# Nanobody substitutions against an antibiotic biosynthesis monooxygenase

The target is an antibiotic biosynthesis monooxygenase from Pseudomonadota.

Target sequence: MIIVAGYLTVDPGQLTTFERAIAEVVDTVRKEDGCLHYSVLAEDRERGRINVTEVWRDQAAVDTHLAQPWIKDLFARVLPLIKSTDAPIYEVVGVRERHG

Starting nanobody, numbered sequentially along the chain: QVQLQESGGGLVQAGGSLTLSCAVSGLTVSSNPMGWFRQAPGKEREFVAAIRSGSGRTYYTDSVKGRFTISRDNAKNTVFLQMNSLKPEDTAVYYCAANPVLYNSGGALSYFVAYWGQGTQVTVSS

Backbone model:
């Protein structure tokens, strides 16, 4: 299991542009085999801070996701808007049921 | 406008060392993943090394592990590639990359890069 969790920052004036690009693909990403969770949402509009949380079954699912043809188009539109990235990738060794 | 400017390339004898620098403007190197790629004559551009934003965790292609070190100087907004124990096979144009994304496609390492530098030539003589 792979988790990506943290923040992206864009210029606040570019935030709406970023959000529109994500909105075009989010439903497609959530239907991909091995996508367990996908959320890319503004947290602080004045600072242009975006919360990122992704959960993938395994590295193969992440690799397949990144190889999709529409990902190249998405990245061409959004990567130039990003000012900072602090969203590490976690390799998860196990999952426990919530107690109760 | 994001600009990446490599320097430090040159001619060096096998077994020698060289340090490449990449001066970055328009992006903060501490806050964005950065990397180095290389392209030998007649070959496709290939991944060499990357450094993650935040943690600073580093990644290397197998052929350079233990010989090359990627690092950054946040105050100078500069990324470095220290190359030790150089071999003729390391001869290539070396490119600085901003926001590289690496993935496996069909058993091969593939990549997408938001910004490239102009490249600096490294030539290792035997």
């Amino acid at each position: 299991m792979i988790i990506v969790a943290g923040y992206l920052t864009v210029d606040p004036g570019q935030l709406t542009t970023f959000e529109r690009a994500i909105a075009e693909v989010v439903d497609t990403v959530r239907k991909e085999d091995g996508c367990l969770h996908y959320s890319v949402l503004a947290e602080d509009r004045e600072r242009g801070r975006i919360n990122v949380t992704e959960v993938w079954r395994d590295q193969a699912a992440v690799d397949t996701h990144l190889a999709q043809p529409w990902i190249k188009d998405l990245f061409a539109r959004v990567l130039p808007l990003i000012k900072s990235t602090d969203a590490p990738i976690y390799e998860v060794v196990g999952v426990r049921e919530r107690h109760g | 406008q994001v600009q990446l400017q490599e320097s430090g390339g040159g001619l060096v004898q096998a077994g020698g060392s060289l340090t490449l620098s990449c001066a970055v403007s328009g992006l903060t190197v501490s806050s964005n993943p950065m990397g180095w790629f290389r392209q030998a004559p007649g070959k496709e551009r290939e991944f060499v090394a990357a450094i993650r934003s935040g943690s600073g965790r580093t990644y290397y292609t197998d052929s350079v592990k233990g010989r090359f070190t990627i690092s950054r100087d946040n105050a100078k907004n500069t990324v470095f590639l220290q190359m030790n124990s150089l071999k003729p096979e390391d001869t290539a144009v070396y490119y600085c990359a901003a926001n590289p994304v690496l993935y496996n496609s069909g058993g091969a390492l593939s990549y997408f890069v938001a910004y490239w530098g102009q490249g600096t030539q490294v030539t290792v003589s035997s």

All structures and effects on binding described here are computed predictions, not measurements.

1. N104->D is computed to be unfavorable relative to the starting design, which serves as the baseline. Binder N104 lies in CDR3, rests against target D63 and hydrogen-bonds to it through its own backbone. Aspartate has nearly the same shape but would put a negative charge beside the target's carboxylate, so repulsion is a plausible cause. The variant cannot be placed reliably on the target, leaving its contacts unknown, and the baseline keeps N104.

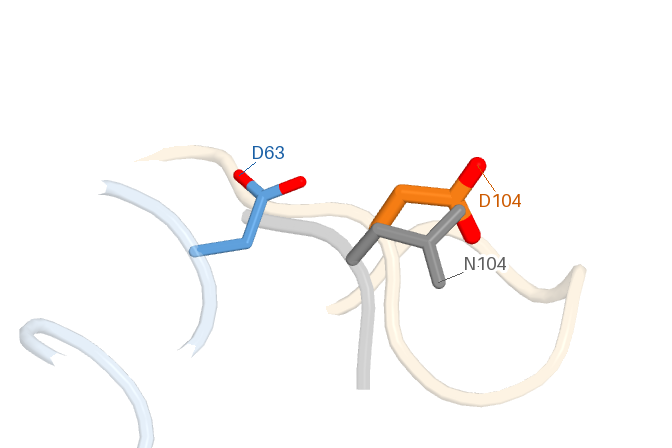
N104->D overlaid on the baseline pose, with the old side chain in gray, the new one in orange and target D63 in blue. Only one of the repeated predictions is pictured each time, with dashes for its possible hydrogen bonds; the text follows the consensus of the predictions, so the two can differ.

2. With N99->D, predicted affinity decreases. Binder N99, also in CDR3, only grazes target L79 and T85, and the aspartate variant has no dependable binding geometry. Such light contacts do little to explain the loss, though a charge may be costly to bury near a leucine or may disturb the loop. The substitution is dropped.

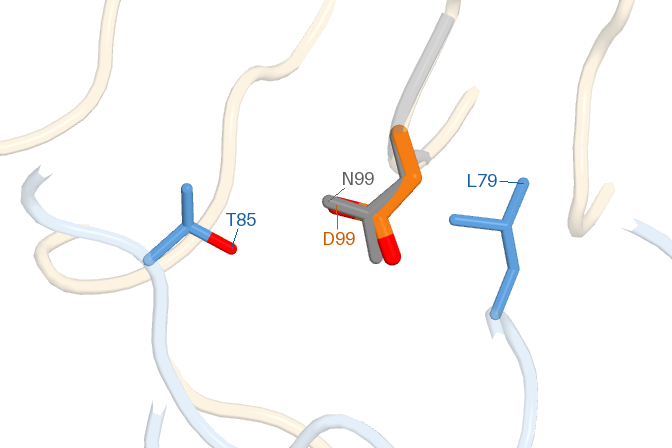
N99->D superimposed on the baseline pose, near target L79 and T85.

3. F112->Y is predicted to be strongly beneficial. In CDR3, binder F112 lies against K72 and F75 on a target helix. Tyrosine preserves that packing, extends it to target I71 and adds a hydrogen bond to the backbone of target L66. Its hydroxyl probably anchors a ring that already suits this surface. Elsewhere, binder L27 now meets target K83, while binder N104 loses its packing against target D63 but keeps the backbone bond. Y112 enters the baseline.

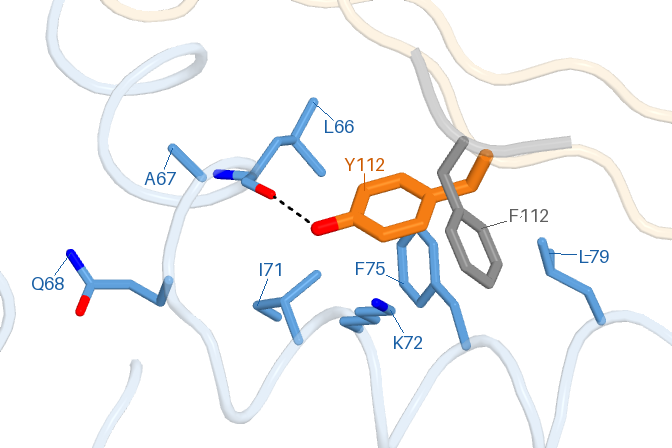
F112->Y among target L66, I71, K72, F75 and their neighbors.

4. G54->R is predicted to be neutral. Binder G54, in CDR2, has no persistent contact with the target, whereas arginine reaches target D86, lies against it and forms a salt bridge. An ion pair at the edge of an interface may recover only what it costs to shed water and immobilize a long side chain, which could explain the lack of benefit. The baseline retains glycine.

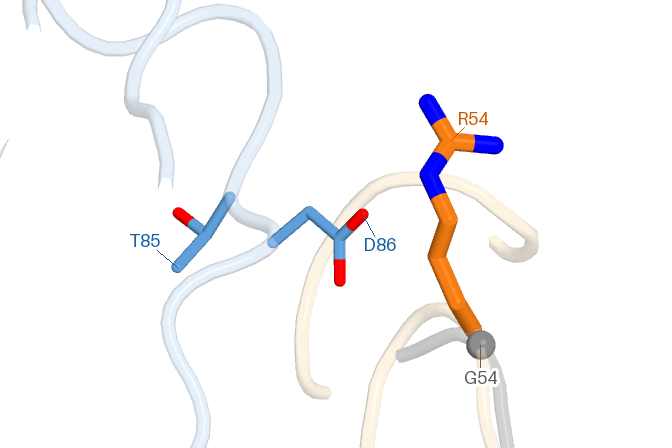
G54->R beside target T85 and D86.

5. N104->H increases predicted affinity. Both residues hydrogen-bond to target D63 through the binder backbone, so the contacts do not account for the gain. Histidine's compact, polar and often uncharged ring may suit the surroundings of the acidic residue or support the local shape of CDR3. H104 is carried forward alongside Y112.

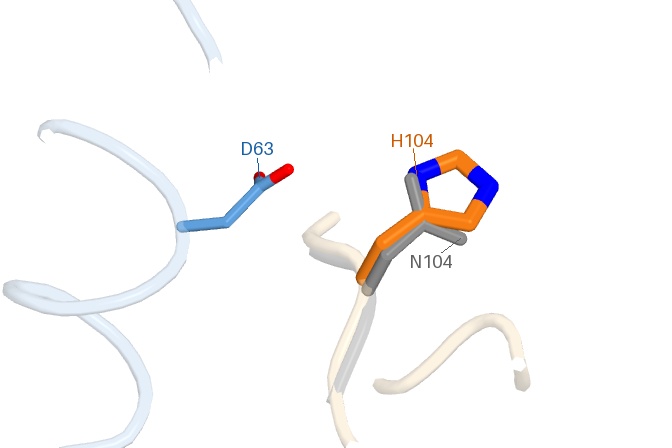
N104->H next to target D63.

6. Y112->F is computed to be strongly unfavorable. Phenylalanine still contacts target I71, K72 and F75, but the hydrogen bond to the backbone of target L66 disappears. Because this reversion removes only the hydroxyl and leaves the same packing partners, it is good evidence that the bond supplies much of tyrosine's modelled advantage. Y112 stays.

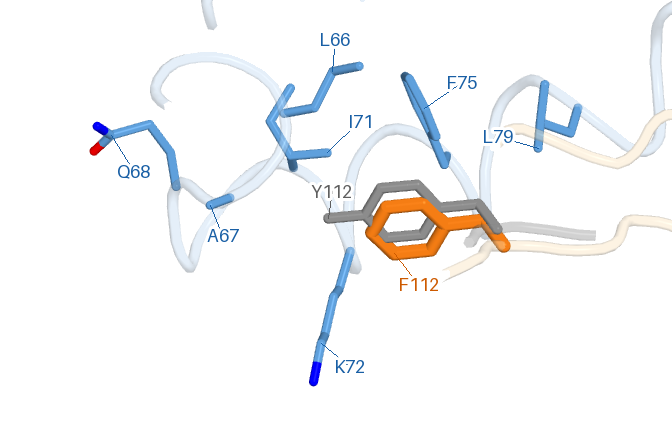
Y112->F with nearby target residues, including L66, I71, K72 and F75.

7. H104->V lowers predicted affinity sharply. The baseline's backbone hydrogen bond to target D63 cannot be assessed in the variant, whose placement is uncertain. Valine is nonpolar and branches close to the main chain, so it may favor a different loop conformation or sit poorly beside a carboxylate. Histidine is retained.

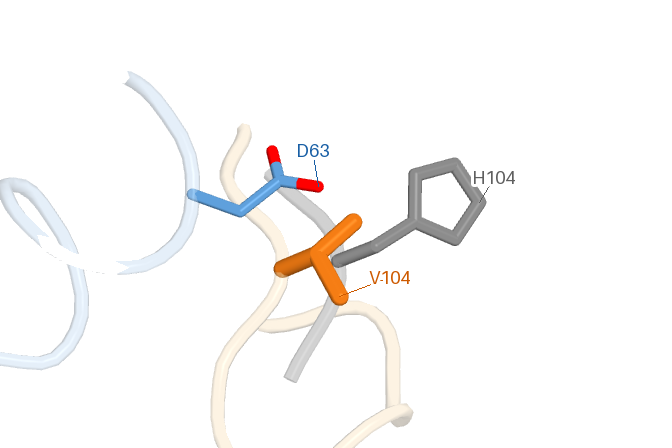
H104->V shown with target D63.

8. Y103->E is predicted to be highly deleterious. Binder Y103, in CDR3, covers L66 and A67 on a helical stretch of the target. Glutamate trades that broad aromatic surface for a charged group, and no trustworthy bound arrangement emerges. A carboxylate is probably a poor partner for these nonpolar residues, particularly with target D63 nearby. The baseline is unchanged.

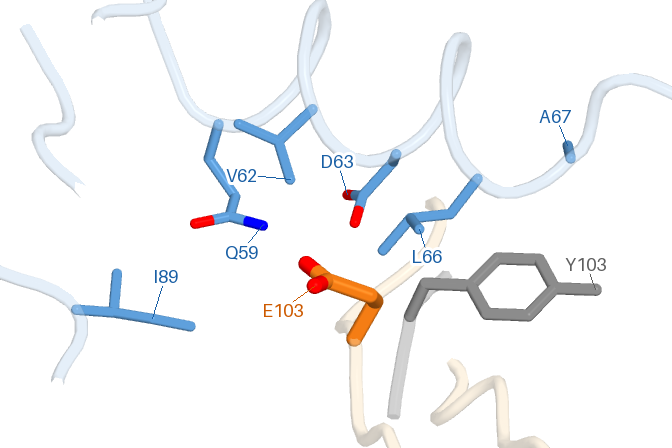
Y103->E overlaid on the baseline pose, with target residues including V62, D63, L66 and A67.

9. Y103->R also brings a large decrease in predicted affinity. Arginine could in principle pair with target D63, but this variant has no reliable position on the target either. Since both charges fare badly, the likelier requirement is the uncharged surface that tyrosine presents to target L66 and A67. Y103 is kept.

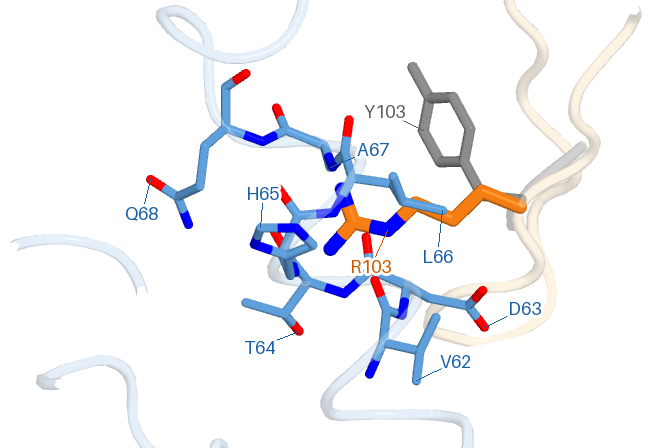
Y103->R superimposed on the baseline pose, along target V62 through Q68.

10. A114->R is computed to be very unfavorable. The methyl group of binder A114, in CDR3, sits against target L79. Arginine would introduce both bulk and charge at this small hydrophobic contact, and either could be responsible. The variant's bound structure is too uncertain to tell them apart, and alanine remains in the baseline.

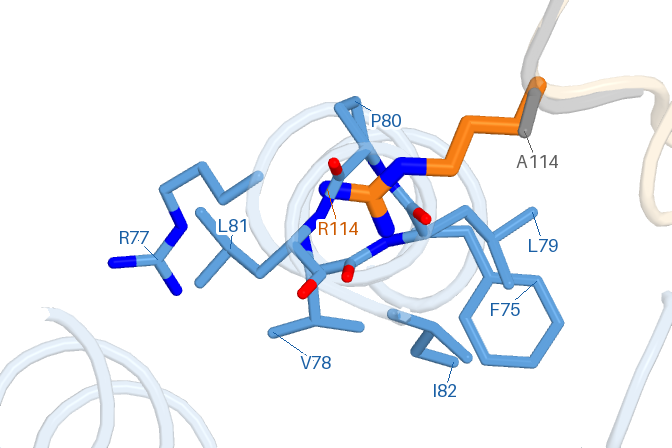
A114->R placed on the baseline pose, near target F75, L79, P80 and adjacent residues.

11. S53->R is predicted to be strongly deleterious. Binder S53, in CDR2, hydrogen-bonds to the backbone of target T85. Arginine keeps a bond to that backbone, lies against target T85 and D86, and forms a salt bridge with D86. In CDR1, however, binder L27 loses its packing with target K83, as does binder S31 with target S84. Accommodating the long side chain may shift CDR1 away from the target strand, at a cost that outweighs the local gains. Serine stays.

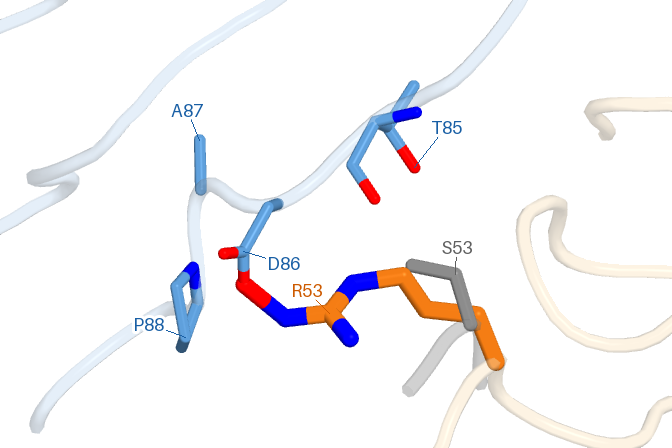
S53->R alongside target T85, D86, A87 and P88.

12. N32->L is computed to be favorable. Binder N32, in CDR1, hydrogen-bonds to the backbone of target K83. Leucine gives up that bond and instead nestles against target I82, K83 and S84, while binder S53 gains a further hydrogen bond to target T85. Nonpolar packing along this stretch, perhaps helped by better seating of CDR2, appears to be worth more than the amide's bond. L32 joins H104 and Y112 in the baseline.

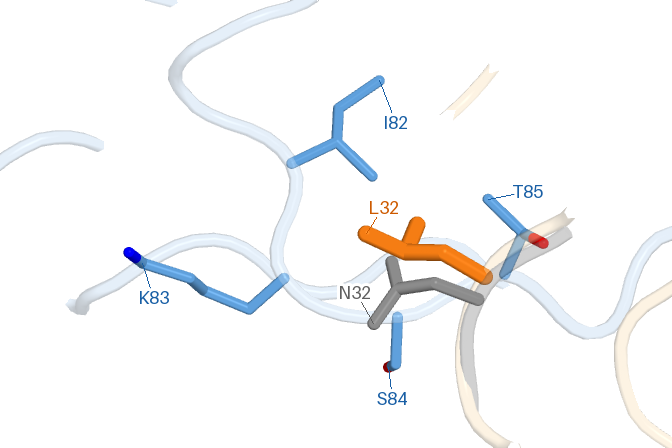
N32->L beside target I82, K83, S84 and T85.

13. With H104->R, predicted affinity falls steeply. Histidine's backbone bonds to target D63, whereas the arginine variant cannot be positioned with confidence. An opposite charge is evidently not enough to suit this site. The existing bond comes from the main chain, so a long, flexible side chain may unsettle the loop without finding a useful ion pair. The baseline keeps H104.

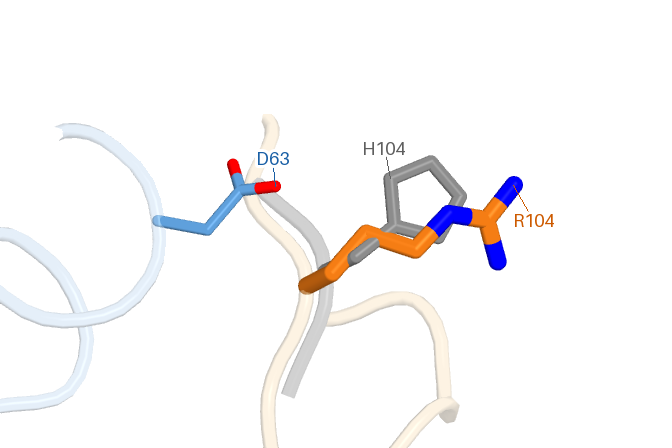
H104->R overlaid on the baseline pose, near target D63.

14. Y112->V is predicted to be highly deleterious. Valine touches target K72, F75 and L79, but loses tyrosine's contact with target I71 and its bond to the L66 backbone. Other CDR3 contacts change too: binder Y103 leaves target A67, and binder H104 loses its bond to target D63. Meanwhile, binder N99 gains a hydrogen bond to the backbone of target L79, and binder A114 meets target P80. The loop seems to slip toward L79 and P80 without its tyrosine anchor, and the new contacts do not compensate. Tyrosine is retained.

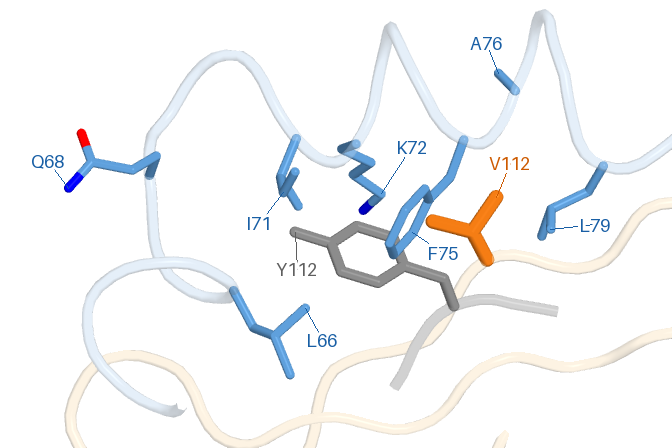
Y112->V among target residues including L66, I71, K72, F75 and L79.

15. H104->W is computed to be strongly unfavorable. The binder's backbone hydrogen bond to target D63 persists, so the contacts leave this result unexplained. Tryptophan may be too large or too hydrophobic for the position, which suggests that aromatic character alone is not what favors histidine. The substitution is not adopted.

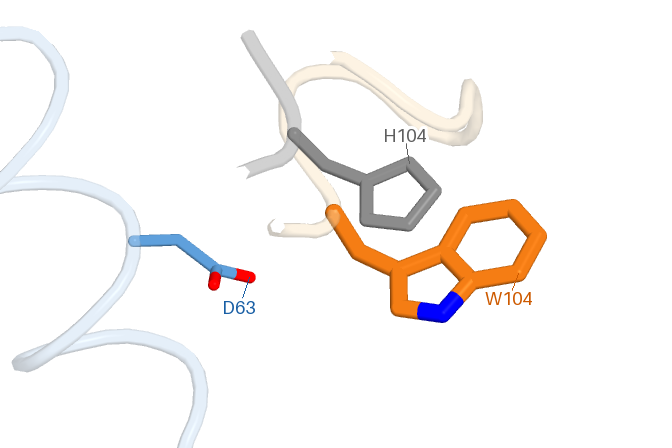
H104->W next to target D63.

16. G54->R, now on the baseline containing L32 and H104, leaves predicted affinity essentially unchanged. Glycine again has no lasting contact, and this time arginine merely brushes target D86, while binder L32 picks up a contact with target T85. The salt bridge of variant 4 does not recur, consistent with a loose peripheral interaction. G54 stays.

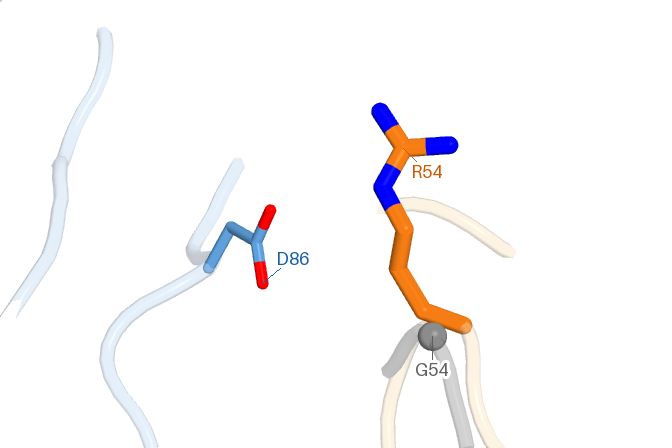
G54->R shown with target D86.

17. Y112->N is predicted to be deleterious. Asparagine retains contact with target F75 alone, losing target I71 and K72 and the bond to the L66 backbone. Binder H104 also loses its backbone bond to target D63. The amide can donate a hydrogen bond, but it is probably too short to reach the hydroxyl's partner and offers little packing surface. The baseline keeps Y112.

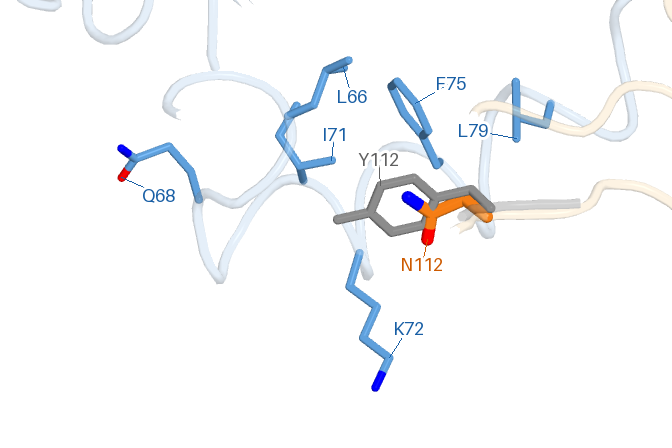
Y112->N with target L66, Q68, I71, K72, F75 and L79.

The best design overall is N32->L + N104->H + F112->Y. Its interface is modelled with confidence, and its predicted binding is far better than that of the starting nanobody.

Final sequence: QVQLQESGGGLVQAGGSLTLSCAVSGLTVSSLPMGWFRQAPGKEREFVAAIRSGSGRTYYTDSVKGRFTISRDNAKNTVFLQMNSLKPEDTAVYYCAANPVLYHSGGALSYYVAYWGQGTQVTVSS

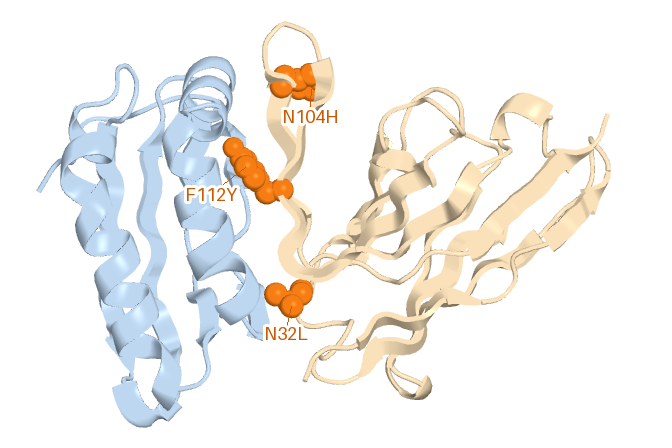
The whole final complex, with the target in pale blue, the binder in pale orange and the side chains of N32->L + N104->H + F112->Y as orange spheres.

The predictions favor a binder that holds the target's helical surface with CDR3 and its K83 to T85 strand with CDR1 and CDR2. The clearest preference is for tyrosine at binder position 112, with its ring against target I71, K72 and F75 and its hydroxyl bonded to the L66 backbone. Position 103 favors tyrosine over charged residues where it covers target L66 and A67. Position 104, whose backbone bonds to target D63, does best with the compact polar ring of histidine, and position 114 prefers a small alanine to arginine against target L79. Binder V101 contacts target F75 and L79, and binder Y115 contacts target P80, although no variant tests either position.

Along the strand, the predictions favor hydrophobic leucine at binder position 32 and a small, hydrogen-bonding serine at 53, with binder L27 and S31 left seated against target K83 and S84. They argue against removing the hydroxyl or ring at 112, and against valine or tryptophan at 104. They also give no support to adding charge: it is computed to be unfavorable at binder positions 53, 99, 103, 104 and 114, and neutral at 54. Even a salt bridge to target D86 brings no predicted benefit, so any new contact should be weighed against what it displaces elsewhere.